Side-chain substitutions in a nanobody against a RelE/ParE family toxin

The target was a type II toxin-antitoxin system RelE/ParE family toxin from Gammaproteobacteria.

Target sequence: MSSKYKIRKKALMDLEKIWLYTFNHWGVEQADDYVRLITDKFEWLAENPKAGQPRHEIKSGYLSALAGSHLIFYKLTRHQPDIVSVIHQKADISSRVGSPKEKFLP

Starting nanobody sequence: QVQLVESGGGLVQPGGSLRLSCAASGFTFSDYSMTWVRQAPGKGPEWIAVIFADGSIYRTDSTKGRFTISRDNAKNTLYLQMTSLKPEDTALYYCAKIAIWKGPRAYRGPGTQVTVSS

Computed backbone of the complex, before any changes:
Amino acid sequence: MSSKYKIRKKALMDLEKIWLYTFNHWGVEQADDYVRLITDKFEWLAENPKAGQPRHEIKSGYLSALAGSHLIFYKLTRHQPDIVSVIHQKADISSRVGSPKEKFLP
Amino acid sequence: QVQLVESGGGLVQPGGSLRLSCAASGFTFSDYSMTWVRQAPGKGPEWIAVIFADGSIYRTDSTKGRFTISRDNAKNTLYLQMTSLKPEDTALYYCAKIAIWKGPRAYRGPGTQVTVSS
Repeated sequence: MSSKYKIRKKALMDLEKIWLYTFNHWGVEQADDYVRLITDKFEWLAENPKAGQPRHEIKSGYLSALAGSHLIFYKLTRHQPDIVSVIHQKADISSRVGSPKEKFLP
Repeated sequence: QVQLVESGGGLVQPGGSLRLSCAASGFTFSDYSMTWVRQAPGKGPEWIAVIFADGSIYRTDSTKGRFTISRDNAKNTLYLQMTSLKPEDTALYYCAKIAIWKGPRAYRGPGTQVTVSS
């Protein structure tokens, strides 16, 4: 677990779903590579915390950043990213942010 | 050392039911998401369902409504209740522990064979 950023349970579950979906469609190597692409972006955001796009329309203080086909939603606490969710860019984002029970496209 | 041991497979007729079990040891079972994966002869592996550490479930569309994943954290056991079995469900079924934090590390058991045939 990295001290560069925090990851909420919802976001961890999102990553697990993304890995499983990618695994079923393209195999283990592609699933590993794609999840690494996303987690590398978490580290980049820790070094560039204000680089995300403000998402006030979803919730005050939220930011987003693109990794592959997914948007990373996060907020900042003392310049540390707190990763809230990872949602496919074509999904219904407003209904899925902050809730692990929501149906989503990984 | 992580150990996963599946049981409950066997030969069953179409329309039948089976309950698979996966006994886990060597890790804090309740902290991890657990999944069932199947592999039919000549095919690649296919995850079927995952039950997350918080108890929520995510499953593939291909088995929706027929297979139910569950866990008993007090017994360190993962279950797959299978109903309305079809010949295309014939496969080796294994459980796996999901741990993607330090790079994906699929810990799986040896599997239990399910054969659906008349």

Every structure and every statement about binding here came from computation, not from experiment.

The first variant made V50Y+Y58Q in CDR2 of the starting nanobody, the initial baseline. Binder V50 had rested against target L20, and binder Y58 against target K17. Predicted affinity was much lower. Both new residues touched target L20, but the binder shifted, and its framework lost the P45 contact with target F23 and both original hydrogen bonds of W47, although a different one formed. Tyrosine may have been too bulky for the space valine filled.

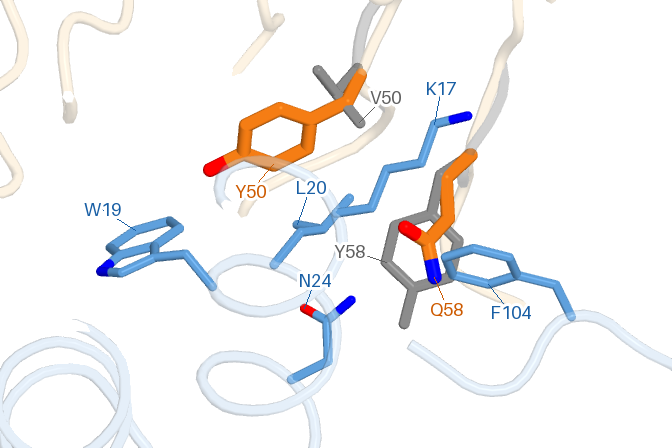
V50Y+Y58Q near target K17, L20 and N24, with the old binder laid onto the new pose, old side chains gray, new ones orange and target residues blue. The close-ups each come from a single predicted structure, whose polar contacts are dashed; a bond that most other predictions lack is treated as absent in the text.

I98L+W101L changed CDR3, where I98 had touched target E16 and W101 had no lasting partner. This variant outperformed the baseline in silico. L98 reached target W19 as well as E16, and L101 settled against target I7 and L12, while binder P104 left W19. The leucines probably fitted these nonpolar surfaces better, though their contributions could not be separated. Both were carried forward into the new baseline.

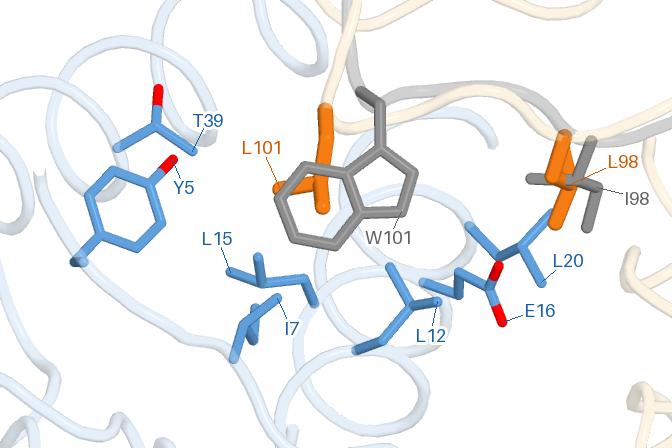
I98L+W101L with target I7, L12, E16 and L20.

In S33N+F52N, asparagine replaced both the CDR1 serine that hydrogen-bonded to target E16 and the CDR2 ring that lay across target M13, E16 and K17. The variant was predicted to bind far worse. It could not be placed reliably on the target, so its contacts were unknown, but disturbing two partners of E16 at once was a plausible cause.

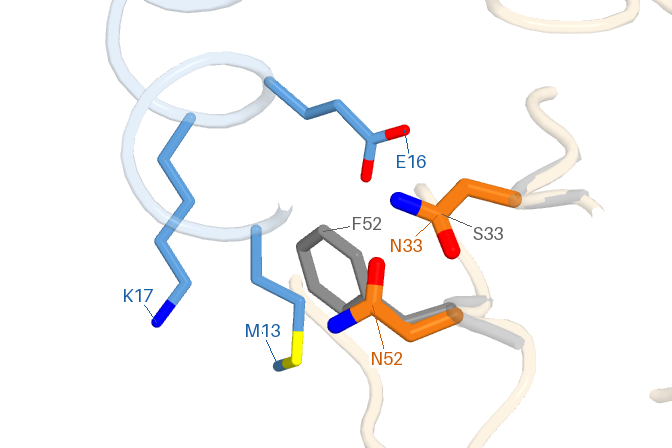
S33N+F52N laid onto the baseline pose, beside target M13, E16 and K17.

Y58V+L101Y altered the binder's contacts with target K17 and with target I7 and L12, respectively. The predicted effect was strongly negative. Y101 kept the leucine's partners, added target L15 and T39, and hydrogen-bonded to target Y5. However, the binder moved, V58 met target L20, and binder W47 lost its hydrogen bonds. Local gains apparently could not make up for a disturbed framework contact.

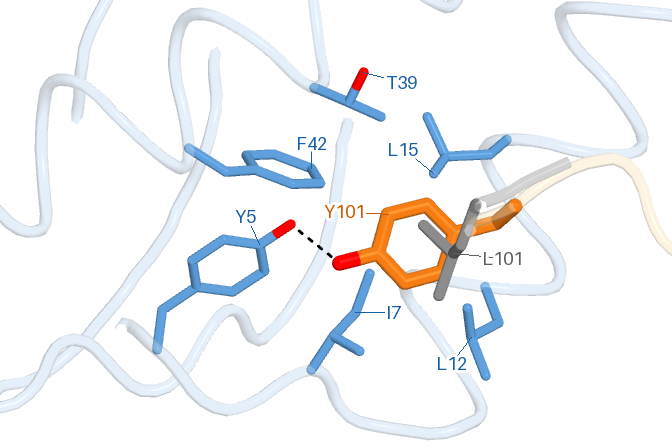
L101Y among target Y5, I7, L12, L15 and T39.

F52I+P104N replaced the ring spanning target M13, E16 and K17, along with a CDR3 proline that lay against target D32 in this baseline. The result was expected to be a much weaker binder. The pose shifted, I52 reached only M13, and N104 had no stable partner. A branched side chain probably could not cover the helix as the flat ring had.

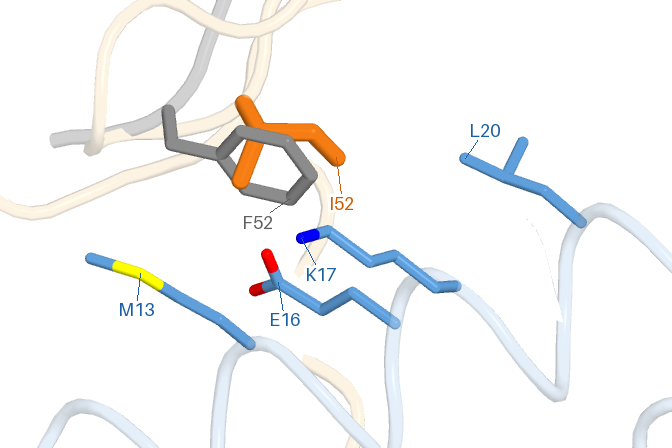
F52I facing target M13, E16, K17 and L20.

T35D+L101I involved a CDR1 threonine that only grazed target L20 and the leucine on target I7 and L12. It underperformed the baseline in silico. D35 still grazed L20, I101 kept only L12, and binder W47 lost its hydrogen bond to the L20 backbone. A charge beside a nonpolar residue, or isoleucine's different branching, could have been responsible.

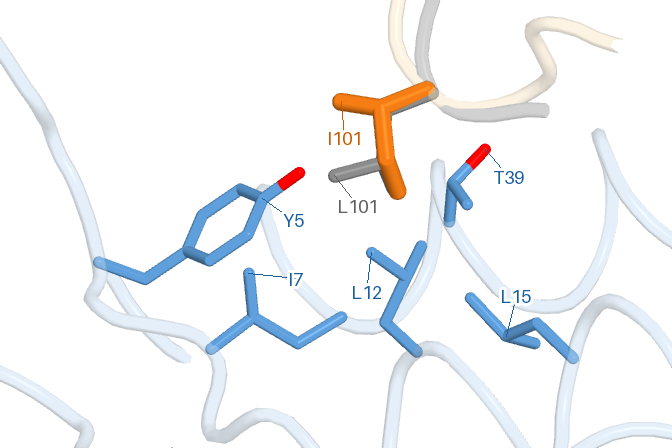
L101I near target I7, L12 and L15.

Before S33L+D54E, binder S33 hydrogen-bonded to target E16 and binder D54 brushed target M13. Predicted affinity fell sharply. L33 lay against E16, but its side chain could not donate a hydrogen bond, and E54 found no regular partner. The binder shifted, bringing its F52 and Y58 onto target L20 while W47 left that residue and P45 left target F23. A larger, nonpolar residue at 33 probably pushed the interface out of register.

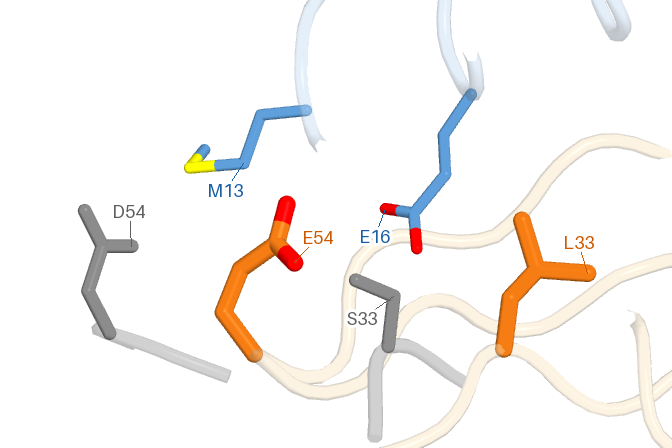
S33L+D54E with target M13 and E16.

L98I+P104G restored isoleucine where leucine had touched target E16 and W19, and removed the proline beside target D32. This variant was predicted to bind much worse. I98 contacted target E16 and L20 but missed W19, and G104 made no lasting contact. Glycine may also have loosened CDR3, since it allows backbone motions that proline restricts.

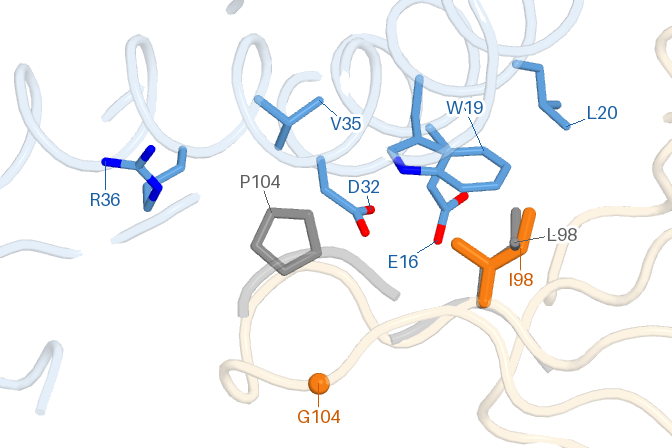
L98I+P104G with target E16, W19, L20 and D32.

S33K+D54V again changed the serine bonded to target E16 and the aspartate at the edge of target M13. The predicted effect was negative and large, and no dependable binding geometry emerged. Lysine might seem a natural partner for glutamate, but it was probably too long for a place that suited serine.

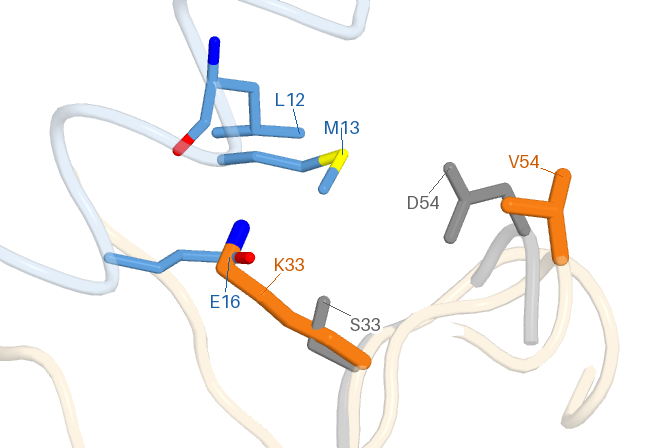
S33K+D54V laid onto the baseline pose, near target L12, M13 and E16.

F52N+A106V exchanged the ring on target M13, E16 and K17 and enlarged a CDR3 alanine that had no regular contact. The variant underperformed by a wide margin in silico. N52 scarcely reached M13, and V106 remained unengaged. Binder Y58 gained target L20, while binder W47 lost its hydrogen bond to that residue's backbone. Loss of the aromatic surface was the likelier cause.

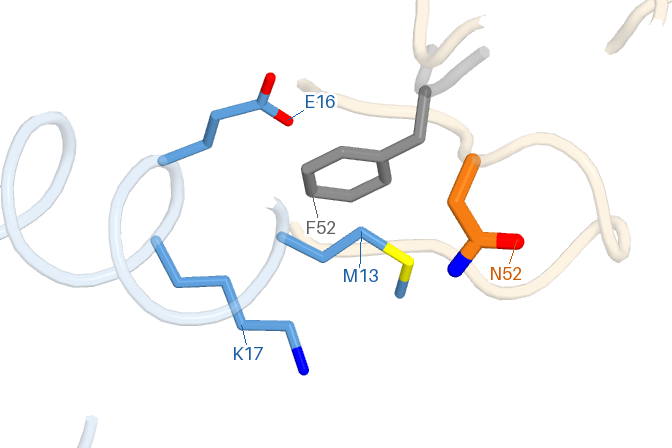
F52N opposite target M13, E16 and K17.

D54Y+R105Y put tyrosines at two binder positions that had only skimmed target M13 and D32, respectively. Predicted affinity was lower. Yet Y54 lay against target K9 and M13, and Y105 against target W19, F23 and V28. These added contacts did not explain the result.

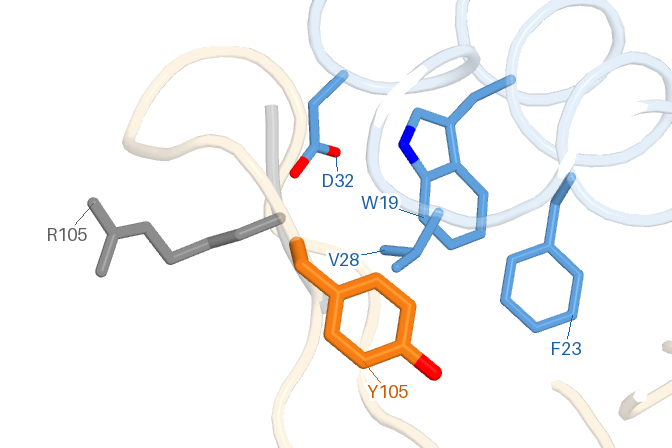
R105Y with target W19, F23, V28 and D32.

S33K+Y58K placed lysines where the binder had hydrogen-bonded to target E16 and leaned on target K17. This was expected to be a far weaker binder, and its position on the target was too uncertain to read. Crowding at 33 and repulsion between binder K58 and target K17 were both possible reasons.

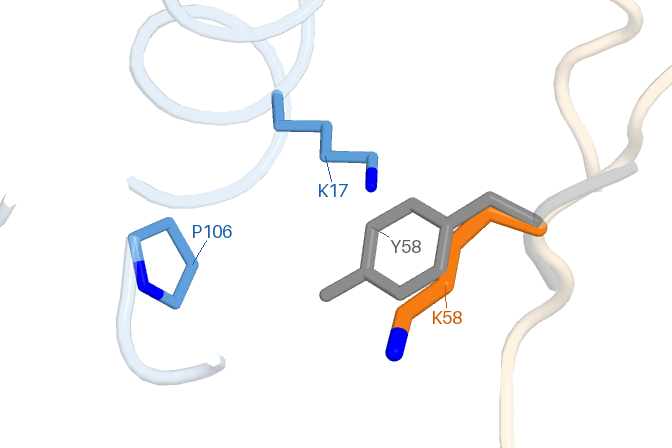
Y58K laid onto the baseline pose, with target K17 and P106.

I100W+A106V enlarged two CDR3 residues, the isoleucine on target L15, E16 and W19 and the unengaged alanine. Binding was predicted to be much worse. W100 touched target L12, E16, W19 and V35 and hydrogen-bonded to E16, and V106 reached W19. However, the L15 contact disappeared and binder L101 lost target L12, suggesting that the large indole displaced its neighbor.

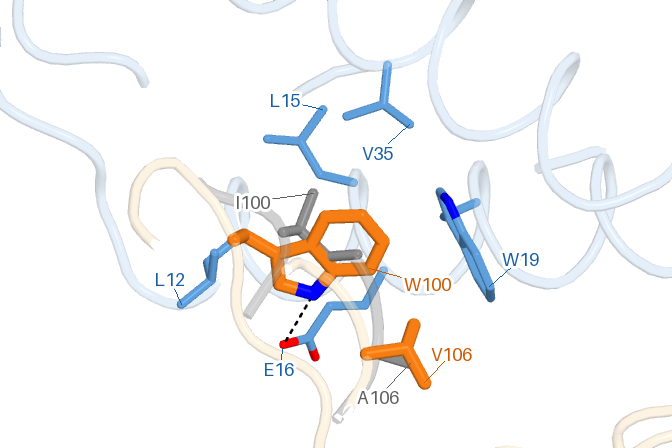
I100W+A106V among target L12, L15, E16, W19 and V35.

L98A+L101H replaced both acquired leucines, the first on target E16 and W19 and the second on target I7 and L12. Predicted affinity dropped steeply. The binder adopted a different pose, with A98 hardly reaching E16 and H101 holding no steady partner. This supported the idea that the pair's nonpolar packing helped seat CDR3.

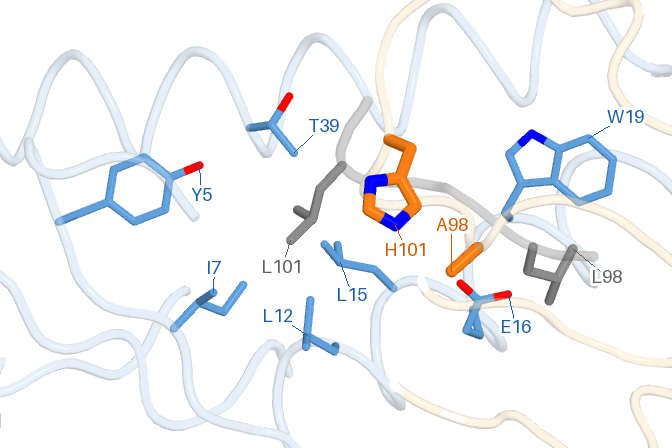
L98A+L101H with target I7, L12, E16 and W19.

I100V+A106L shortened the residue on target L15, E16 and W19 and lengthened the alanine that lacked a partner. The predicted effect was positive. V100 kept the same partners, L106 lay against target W19 and F23, and binder W47, F52 and Y58 all gained contact with F104 in a target loop. Leucine probably extended the nonpolar interface while valine gave up little, though neither was tested alone. Both substitutions joined the baseline.

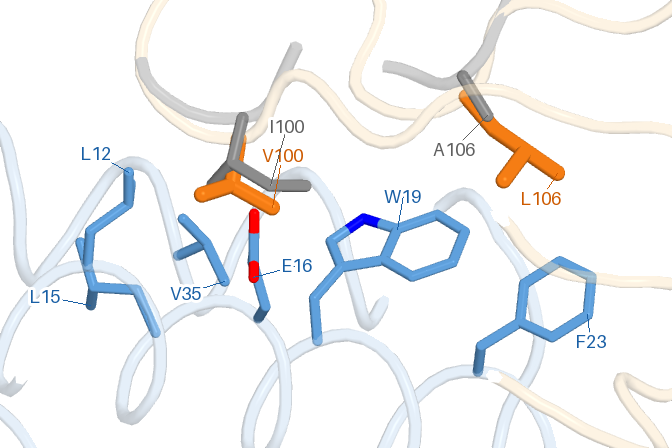
I100V+A106L beside target L15, E16, W19 and F23.

F52Y+P104E added a hydroxyl to the ring that now touched target M13, E16, K17, L20 and F104, and replaced binder P104, which no longer had a stable contact. The variant was predicted to bind far worse. Y52 lost target L20 and F104, and binder W47 and Y58 also lost F104. Binder E104 stayed unengaged, although binder R105 gained a salt bridge to target D32. Either the hydroxyl or the loss of proline may have disrupted the aromatic cluster.

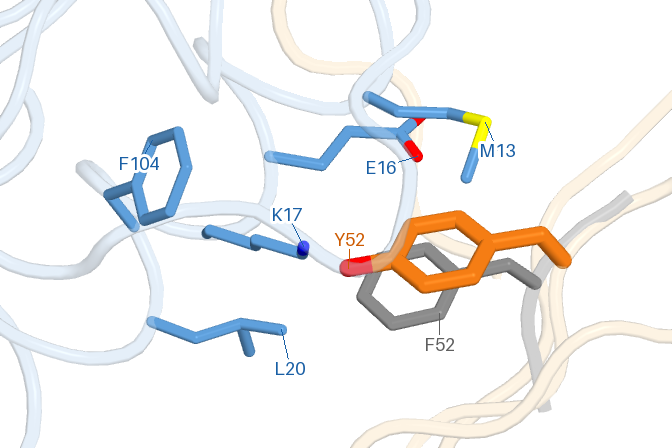
F52Y with target M13, E16, K17, L20 and F104.

F52H+R105V changed the same ring and an arginine that lay against target W19, D32 and V35, close to the like charge of target R36. Predicted affinity was lower. H52 touched target M13 and hydrogen-bonded to E16, while V105 kept W19 and made a backbone hydrogen bond to D32. Binder Y58 gained target L20, but the contacts with target F104 vanished and binder V100 lost W19. The lost packing probably outweighed the new hydrogen bonds and any relief of repulsion.

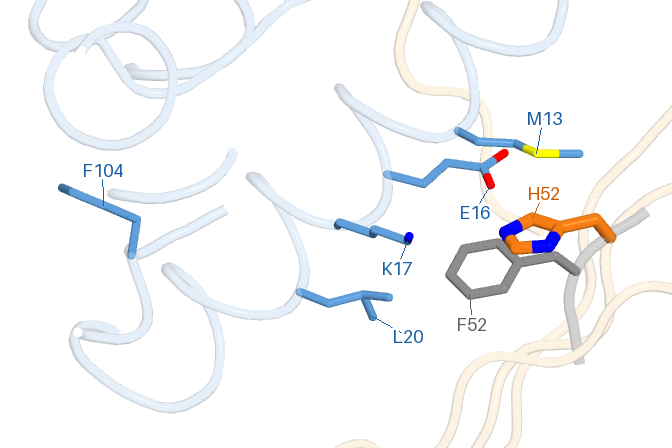
F52H with target M13, E16, K17, L20 and F104.

The best design overall carried I98L+I100V+W101L+A106L and was predicted to bind far better than the starting nanobody, with a confidently modelled interface.

Final sequence: QVQLVESGGGLVQPGGSLRLSCAASGFTFSDYSMTWVRQAPGKGPEWIAVIFADGSIYRTDSTKGRFTISRDNAKNTLYLQMTSLKPEDTALYYCAKLAVLKGPRLYRGPGTQVTVSS

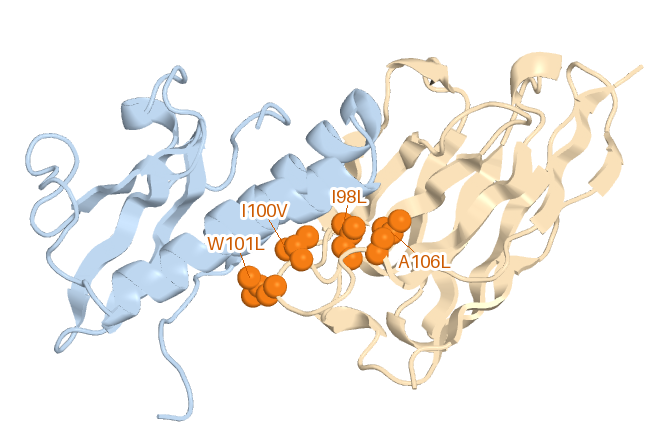
The whole final complex, with the target pale blue, the binder pale orange and side chains that differ from the start as orange spheres.

The predictions favored a binder that covered the target's helical face from L12 to N24 with closely fitting, mostly nonpolar side chains. In CDR3 this meant medium-sized aliphatic residues: leucine at 98 against target E16, W19 and L20, valine at 100 against target L15, E16 and W19, leucine at 101 against target I7 and L12, and leucine at 106 against target W19 and F23.

Elsewhere in the binder, they favored keeping a small serine at 33 to hydrogen-bond with target E16, and phenylalanine at 52 to span the helix and join W47 and Y58 around target F104. Binder V50 covered target L20, and the framework took part too, with V37 and P45 on target F23 and W47 hydrogen-bonded to target L20 and N24.

The predictions disfavored variants with larger residues at binder position 33, any tested replacement of F52, Y58 or P104, or a bulky ring at 50 or 100. Because substitutions always came in pairs, these preferences for single positions remained inferences. Extra contacts alone did not ensure higher predicted affinity, especially when they came at the cost of existing packing or the hydrogen bonds of binder W47.